Mutations in a minibinder against a Streptomyces DUF4145 domain-containing protein

The starting design was a 79-residue helical minibinder, modelled with its third helix lying along a largely helical face of the target, a DUF4145 domain-containing protein from Streptomyces. All structures and binding changes described here came from computer predictions, not measurements.

Target: MDDFDDSTLEELAAMISGDEAGMKRRGGWELAPFLRRAGWDDVPDHDGSPRNPWLLDLLRERKEDDAGDIERVVLRLADRREYQQQPSEYTPVIERLQEVLALEGRCVDYRNGRPSLTEYDPDEPPRPQRVELKVTITDIVADPDLARAVQLRLDEAHTCQEHGAYTSAVIMLGSLLEGVLVHAAEVRPASEPLSKPLRSAGMQDLVQHAYVNGWIDQDAKMASELLRTYRNLVHPLAEKRAKHSADFDTADLCWSTVNAVLNDLAASGV

Starting design: SKKKEKAEKIIKELEEKGKDILKNIPSMTPEERFKALQEYFEEVNEAAEENPEYAEEFQEVLEKFLRGMWKIFLERRAR

Here is the predicted structure of the unmutated complex.
Amino acid sequence: MDDFDDSTLEELAAMISGDEAGMKRRGGWELAPFLRRAGWDDVPDHDGSPRNPWLLDLLRERKEDDAGDIERVVLRLADRREYQQQPSEYTPVIERLQEVLALEGRCVDYRNGRPSLTEYDPDEPPRPQRVELKVTITDIVADPDLARAVQLRLDEAHTCQEHGAYTSAVIMLGSLLEGVLVHAAEVRPASEPLSKPLRSAGMQDLVQHAYVNGWIDQDAKMASELLRTYRNLVHPLAEKRAKHSADFDTADLCWSTVNAVLNDLAASGV
Amino acid sequence: SKKKEKAEKIIKELEEKGKDILKNIPSMTPEERFKALQEYFEEVNEAAEENPEYAEEFQEVLEKFLRGMWKIFLERRAR
Repeated sequence: MDDFDDSTLEELAAMISGDEAGMKRRGGWELAPFLRRAGWDDVPDHDGSPRNPWLLDLLRERKEDDAGDIERVVLRLADRREYQQQPSEYTPVIERLQEVLALEGRCVDYRNGRPSLTEYDPDEPPRPQRVELKVTITDIVADPDLARAVQLRLDEAHTCQEHGAYTSAVIMLGSLLEGVLVHAAEVRPASEPLSKPLRSAGMQDLVQHAYVNGWIDQDAKMASELLRTYRNLVHPLAEKRAKHSADFDTADLCWSTVNAVLNDLAASGV
Repeated sequence: SKKKEKAEKIIKELEEKGKDILKNIPSMTPEERFKALQEYFEEVNEAAEENPEYAEEFQEVLEKFLRGMWKIFLERRAR
């Protein structure tokens, strides 16, 4: 089995301590608890020495004793539960981690919100980084009462996701997406008219309309259609399938879809 | 056991077919992508109906394919 390179252990120590901008920082007293949460046994308390060398010495020791302990650290760093208090701290860590792991021929993938370490396979595309919202709702919706209602729904979906209510978050995000596209169809000058009355238009019609009018790009259109397809899979009336719930990974894809559409709508005008 | 082996073989075949479809997605037209999605869903649904004891496993096959397709379109938009 290939061991992790020593330079990779240096990067892991830096990601655990989190001194780089945007990362979750762990003070000395937080280091041993993190390693215990990763599944290490017999972890000494931090002795007050510089954090990165202390971590690196432990990582080197554990690599020699049980290479599985290094994988446990990788998986805990990739675990979104470490970033619940400030989810934005996840992105810079996972980006760096995936870069470092790619040099090892590895990557992190997620099943049901749980990270796993897999071989890097160019035929199975890596999980995309989350598309972030780059605009305010008032860049998309000029009516301040409507903008506040949209923002409230975004906040409610975020709260659902924070509490593990992923299916609820997906449903709310789909409803929000549909509502924003209806609004755009109502207020924007269209070079291509909608083929049916707006009251009769479904999600598929609204997404196509936005695309042909240049308000969203092809990737945002396709992602929106996949959101609709997924929402139909989790619909309570899908009677012939085993029950399943949305997971964190799927909710994250829905967020990226909504944010891509909102960003495109803002760029194409109000 | 014999039913289990048959279902596992079908699941593996569908997973490999899904991977092949996903590999080709970037080179497809929008119409080809929609058709590939529709045909794949129909094939997996038919297999699930023929093997109802393994419905959860077939649902997971569909979700894996859908997430893979979703990732392809979102990769260009990240950041």

The binder's Trp70 sat among the target's Ala223, Leu226, Leu227, Tyr230, Thr250, Leu253 and Cys254, and hydrogen-bonded to Thr257. Around it, the binder's Leu66, Met69, Phe73 and Leu74 extended the nonpolar contact, while Arg76 and Arg77 paired with target aspartates. Each variant was built on, and compared with, the best design so far, called the reference.

The first variant changed lysine 19 to methionine and lysine 23 to methionine, and its rank hardly moved. Position 19 had no lasting target contact in either form. Lys23 had formed a salt bridge with the target's Asp123, so losing it apparently cost little. The starting design remained the reference.

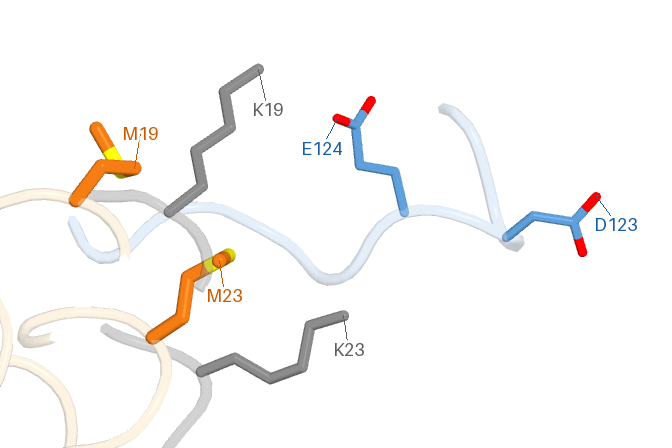
Lysines 19 and 23 to methionine near target Asp123 and Glu124, with old side chains gray, new ones orange and target residues blue. These views use one predicted model apiece and draw its polar contacts as dashes; only those that persist from model to model count as bonds in the text.

Leucine 37 to methionine with arginine 77 to isoleucine was predicted to improve binding. Met37 only grazed the target's Leu226, which the leucine had rested against. Ile77 gave up salt bridges to target Asp217 and Asp264, kept contact with Asp219 and Ala260, and added Val131. A compact hydrophobic side chain may suit that spot, though neither mutation was tried alone. Both were carried forward.

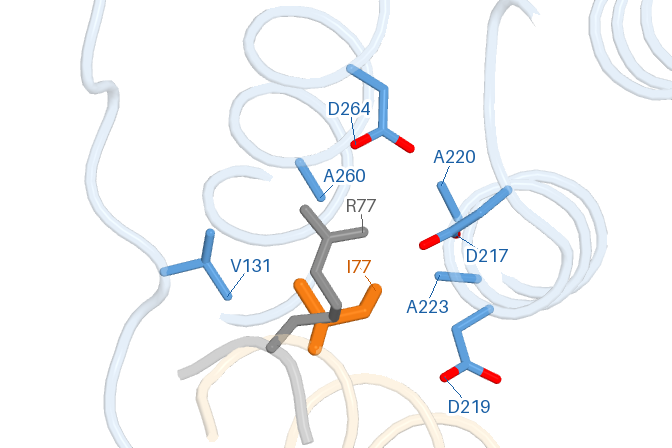
Arginine 77 to isoleucine among target Val131, Asp217, Asp219, Ala260 and Asp264.

Glutamine 59 to tryptophan with leucine 74 to phenylalanine ranked far lower and was discarded. Gln59 had touched the target's Ala242 and His244, and Leu74 had fitted against its Pro128, Leu253 and Ser256. Either larger ring might have crowded its site, but the variant could not be placed reliably on the target.

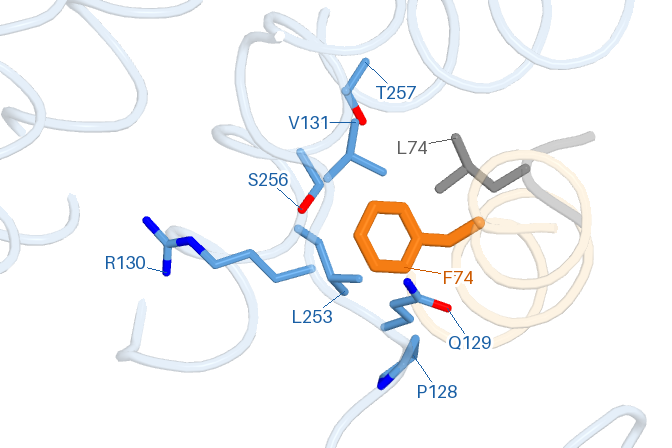
Leucine 74 to phenylalanine near target Pro128, Leu253 and Ser256.

Changing proline 30 to valine and glycine 68 to lysine was predicted to diminish binding. Val30 retained the contact with target Gln218, and Lys68 reached the target's Glu124 and Pro125, where glycine had only brushed Pro125. A salt bridge from binder Lys19 to target Asp121 disappeared, but the contacts did not clearly explain the decline. The reference stood.

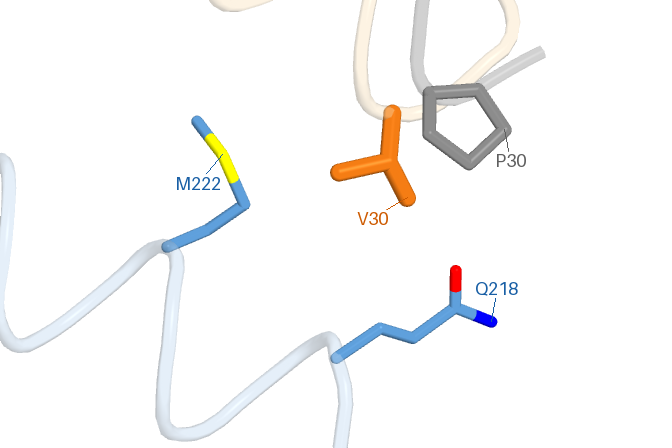
Proline 30 to valine beside target Gln218 and Met222.

Glutamate 63 to histidine with arginine 76 to glutamine also ranked lower and was not kept. Glu63 had lain against the target's Tyr230 and hydrogen-bonded to His244, while Arg76 had paired with target Asp219. The variant's position was too uncertain to show what replaced these contacts.

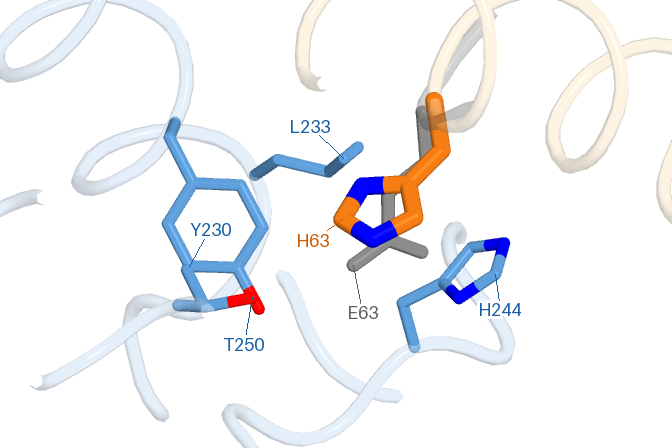
Glutamate 63 to histidine near target Tyr230 and His244.

Glutamine 59 to arginine with methionine 69 to phenylalanine was predicted to impair binding severely, and both were dropped. No dependable arrangement of the complex emerged. Met69 had rested on the target's Leu226, where a rigid ring might fit less easily than a flexible chain, but the new charge at 59, by target Ala242 and His244, could also have been responsible.

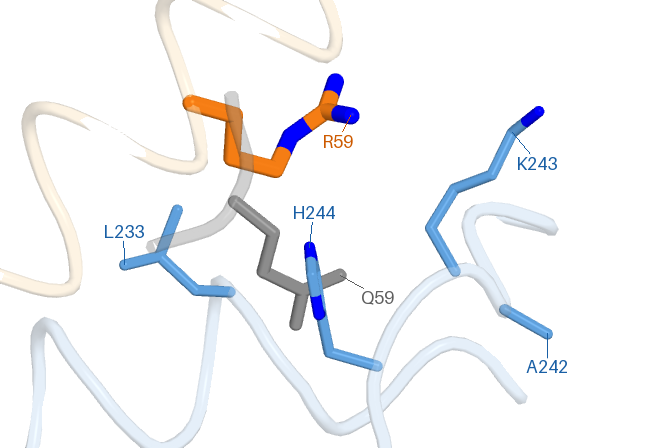
Glutamine 59 to arginine near target Leu233, Ala242 and His244.

Glutamate 75 to aspartate with arginine 76 to leucine left predicted binding about the same. The shorter Asp75 scarcely reached the target's Pro128, and Leu76 stayed against target Asp219 without the salt bridge. That charge pair looked dispensable, although a new one between binder Glu60 and target Lys243 may have compensated. The reference was unchanged.

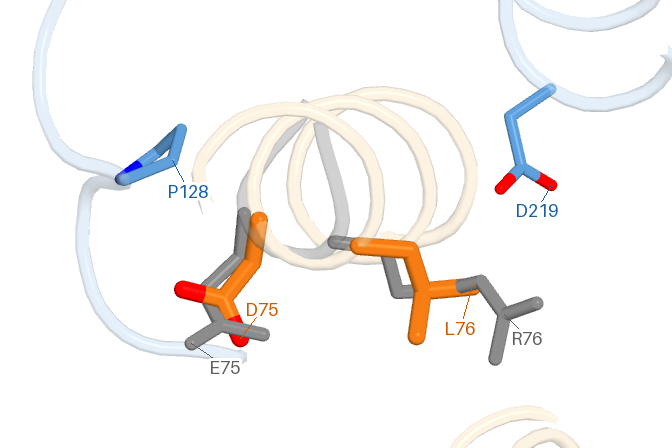
Glutamate 75 to aspartate and arginine 76 to leucine, with target Pro128 and Asp219.

With glycine 68 to leucine and arginine 76 to histidine, the design ranked much lower and was set aside. Its placement was unreliable. Since leucine had been tolerated at 76, losing the salt bridge to target Asp219 seemed an insufficient explanation. Added bulk at 68, close to the target's Pro125, was another possibility.

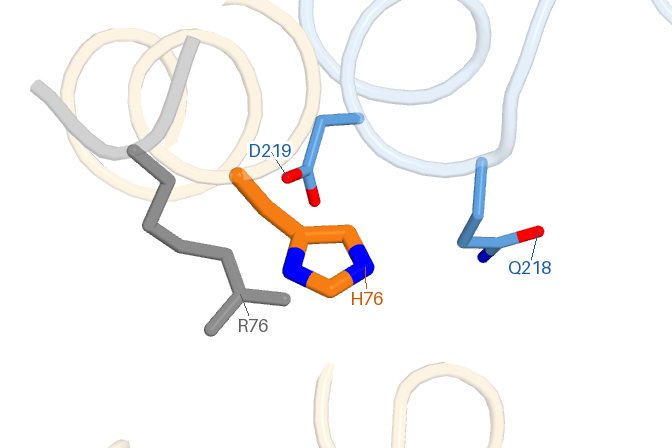
Arginine 76 to histidine by target Gln218 and Asp219, with the variant laid onto the reference's pose.

Leucine 22 to serine with lysine 71 to methionine was predicted to diminish binding sharply, and neither was retained. Leu22 had touched the target's Pro125, while Lys71 had paired with target Glu124 and lain along Pro128 and Leu253. Removing a nonpolar contact and a charge together may have loosened the hold on this loop, though no trustworthy complex was available to confirm it.

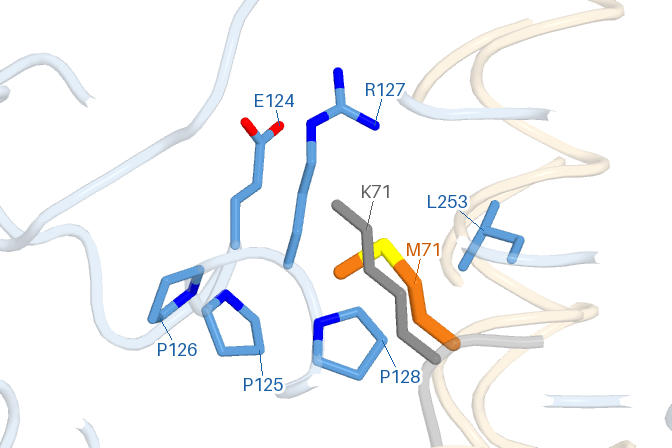
Lysine 71 to methionine near target Glu124, Pro125, Pro128 and Leu253.

Arginine 67 to methionine with glutamate 75 to lysine ranked level with the reference, which stayed in place. Arg67 had just skimmed the target's Thr250, whereas Met67 settled against Tyr230, Thr250 and Leu253. At 75, contact moved from target Pro128 to Pro126. The extra nonpolar contact brought no net benefit in this pairing.

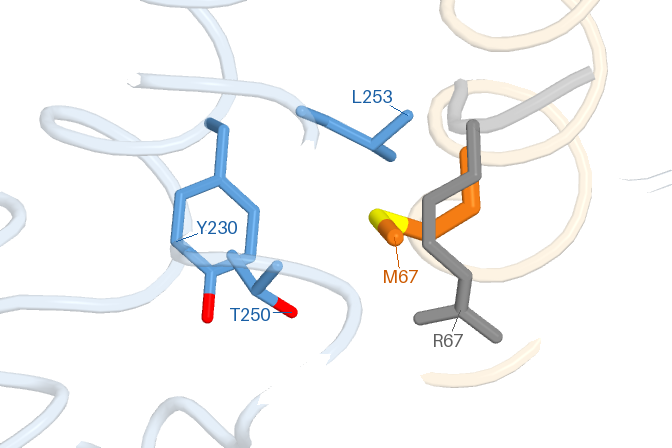
Arginine 67 to methionine with target Tyr230, Thr250 and Leu253.

Arginine 33 to glutamate with phenylalanine 34 to tyrosine was predicted to boost binding. Neither original residue had held a steady target contact, nor did Glu33. Tyr34, however, lay against the target's Met222, and the binder's Met37 joined it there, while binder Phe73 regained contact with target Leu226. Better coverage of this hydrophobic patch was a plausible cause. The variant became the reference.

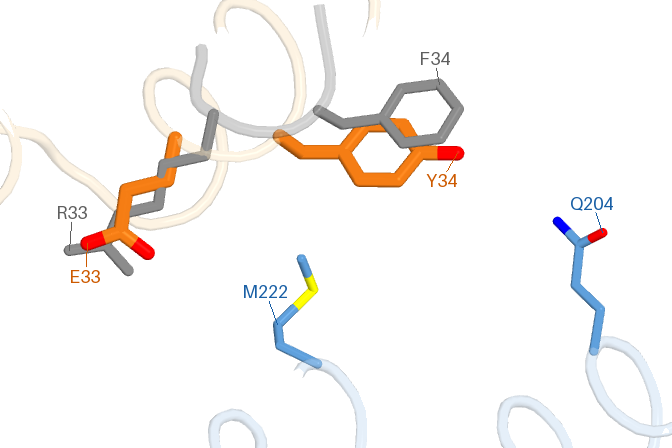
Arginine 33 to glutamate and phenylalanine 34 to tyrosine, with target Gln204 and Met222.

Lysine 23 to arginine with methionine 69 to tyrosine ranked far lower and was rejected. The model could not settle on a placement. Arginine preserved the charge that had paired with target Asp123, so suspicion fell on the ring replacing Met69 against target Leu226. That matched the earlier result with phenylalanine, although neither aromatic was tested alone.

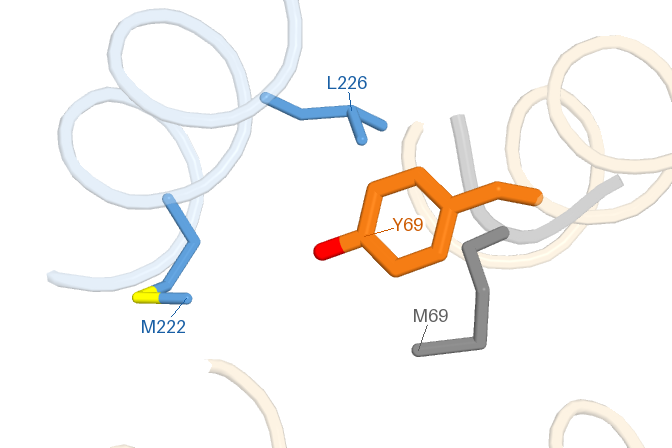
Methionine 69 to tyrosine beside target Met222 and Leu226.

Phenylalanine 41 to tyrosine with glutamate 63 to arginine was predicted to impair binding. Tyr41 lost the phenylalanine's contact with target Thr229, perhaps because its hydroxyl was poorly accommodated. Arg63 kept target Tyr230 and added His244, while binder Leu66 shifted from target Tyr230 to Leu226. Neither mutation was kept.

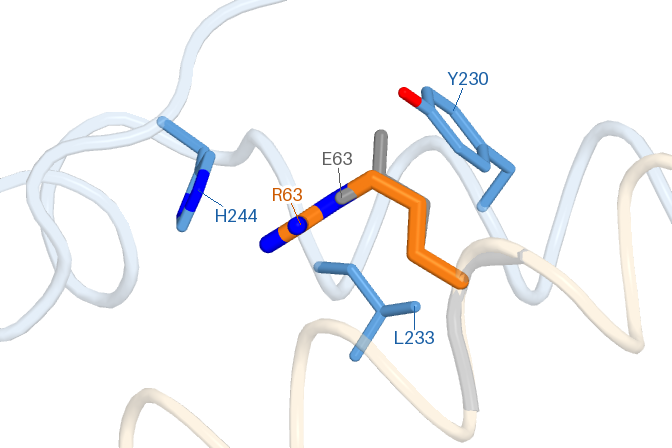
Glutamate 63 to arginine among target Tyr230, Leu233 and His244.

Lysine 71 to tyrosine with glutamate 75 to methionine ranked below the reference and was dropped. Tyr71 still touched the target's Pro128 and Leu253 but lost Pro125 and the Glu124 salt bridge. Met75 moved from target Pro128 to Pro126, giving up a hydrogen bond to the Gln129 backbone. As with Met71, the result suggested that this acidic loop preferred a lysine partner.

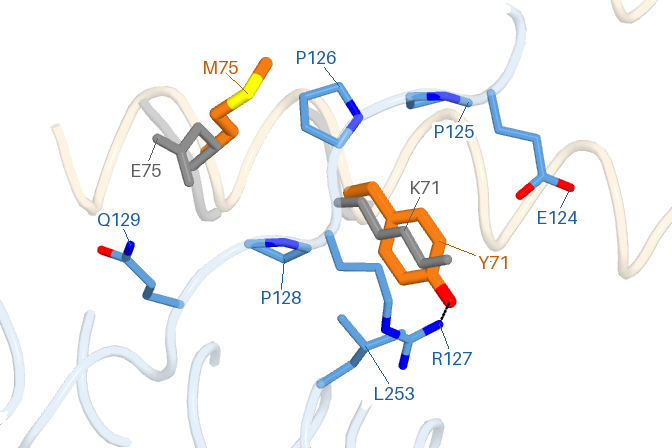
Lysine 71 to tyrosine and glutamate 75 to methionine, with target Glu124 to Gln129 and Leu253.

Glutamate 63 to alanine with phenylalanine 73 to isoleucine was predicted to improve binding greatly. Ala63 touched the target's His244 in place of Tyr230. Ile73 kept target Met222 and Leu226 and added Asp219 and Ala223. Elsewhere, binder Glu60 gained a hydrogen bond to target His244, and binder Leu62 met target Leu233. The smaller side chains may have let the helix seat more closely, though their contributions could not be separated. Both entered the reference.

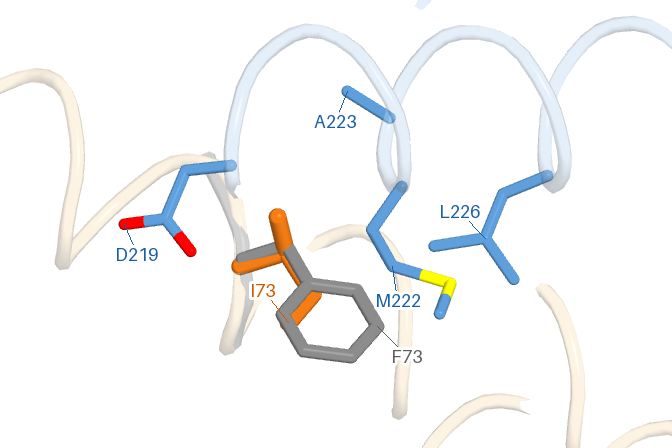
Phenylalanine 73 to isoleucine against target Asp219, Met222, Ala223 and Leu226.

Glutamate 60 to tyrosine with glutamate 75 to glutamine made little difference to predicted binding. Position 60 exchanged a salt bridge to target Arg111 and the His244 hydrogen bond for a hydrogen bond to Asp109. Gln75 preserved the contacts with target Pro128 and the Gln129 backbone, which evidently needed no negative charge. The reference was retained.

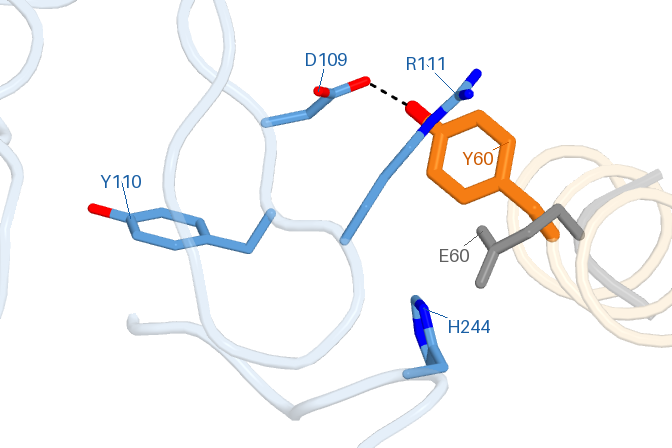
Glutamate 60 to tyrosine near target Asp109, Arg111 and His244.

Glutamine 59 to tyrosine with arginine 67 to lysine ranked higher, and both were kept. Tyr59 held on to the target's Leu233 and traded Ala242 for Lys240 and Arg241, whose long side chains can lie against a ring. Bulk alone therefore seemed unlikely to explain the earlier tryptophan and arginine results. Arg67 had simply touched target Thr250, whereas Lys67 hydrogen-bonded to it, paired with Asp247 and contacted Leu253. Binder Glu57 also gained a salt bridge to target Lys243. Either mutation could have driven the gain.

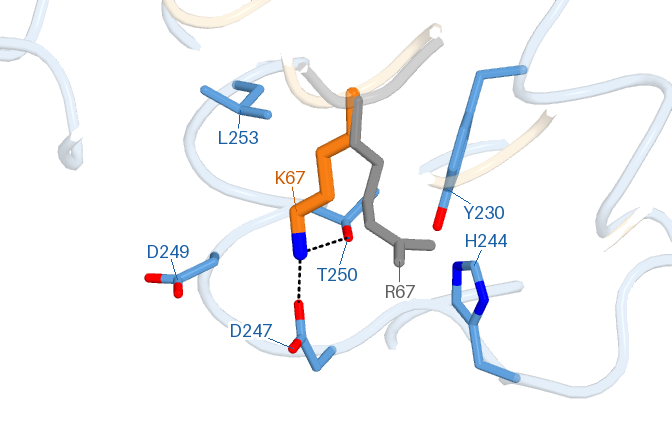
Arginine 67 to lysine with target Asp247, Thr250 and Leu253.

That variant was the best overall, ranking far above the starting design with a confidently predicted interface. It carried Glu33, Tyr34, Met37, Tyr59, Ala63, Lys67, Ile73 and Ile77.

Final design: SKKKEKAEKIIKELEEKGKDILKNIPSMTPEEEYKAMQEYFEEVNEAAEENPEYAEEFYEVLAKFLKGMWKIILERIAR

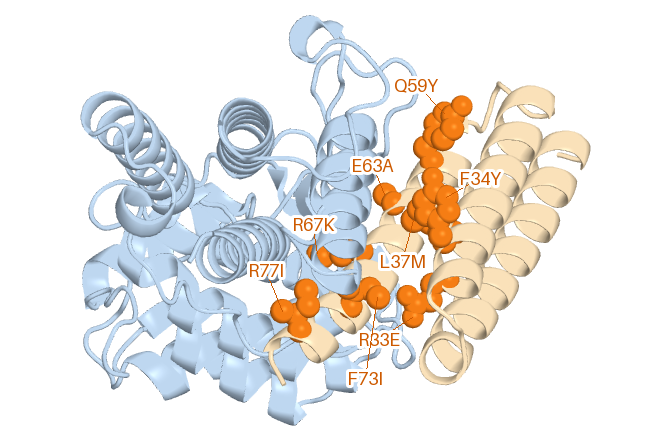
The final complex, with the target pale blue, the binder pale orange and side chains differing from the start as orange spheres.

The predictions favored a hydrophobic center built around the binder's Trp70, which was never mutated and remained among target Ala223, Leu226, Leu227, Tyr230, Leu253 and Cys254. Around it they favored aliphatic side chains: Leu66, Met69 and Ile73 over target Leu226, Leu74 by Leu253, and Ile77 by Val131 and Ala260. A small Ala63 suited the space by target Tyr230. Aromatic rings were accommodated farther out, with Tyr34 on target Met222 and hydrogen-bonded to Gln204, Phe41 on Thr229, and Tyr59 on Leu233, Lys240 and Arg241.

At the rim, the predictions favored lysines at binder positions 67 and 71, facing target Asp247 and Glu124, while the original charges at 23, 60, 75 and 76 appeared replaceable. Because all mutations came in pairs, the warnings were tentative. They pointed to avoiding aromatics at binder positions 69 and 74, larger side chains at 68, histidine or arginine at 63, and loss of the lysine at 71.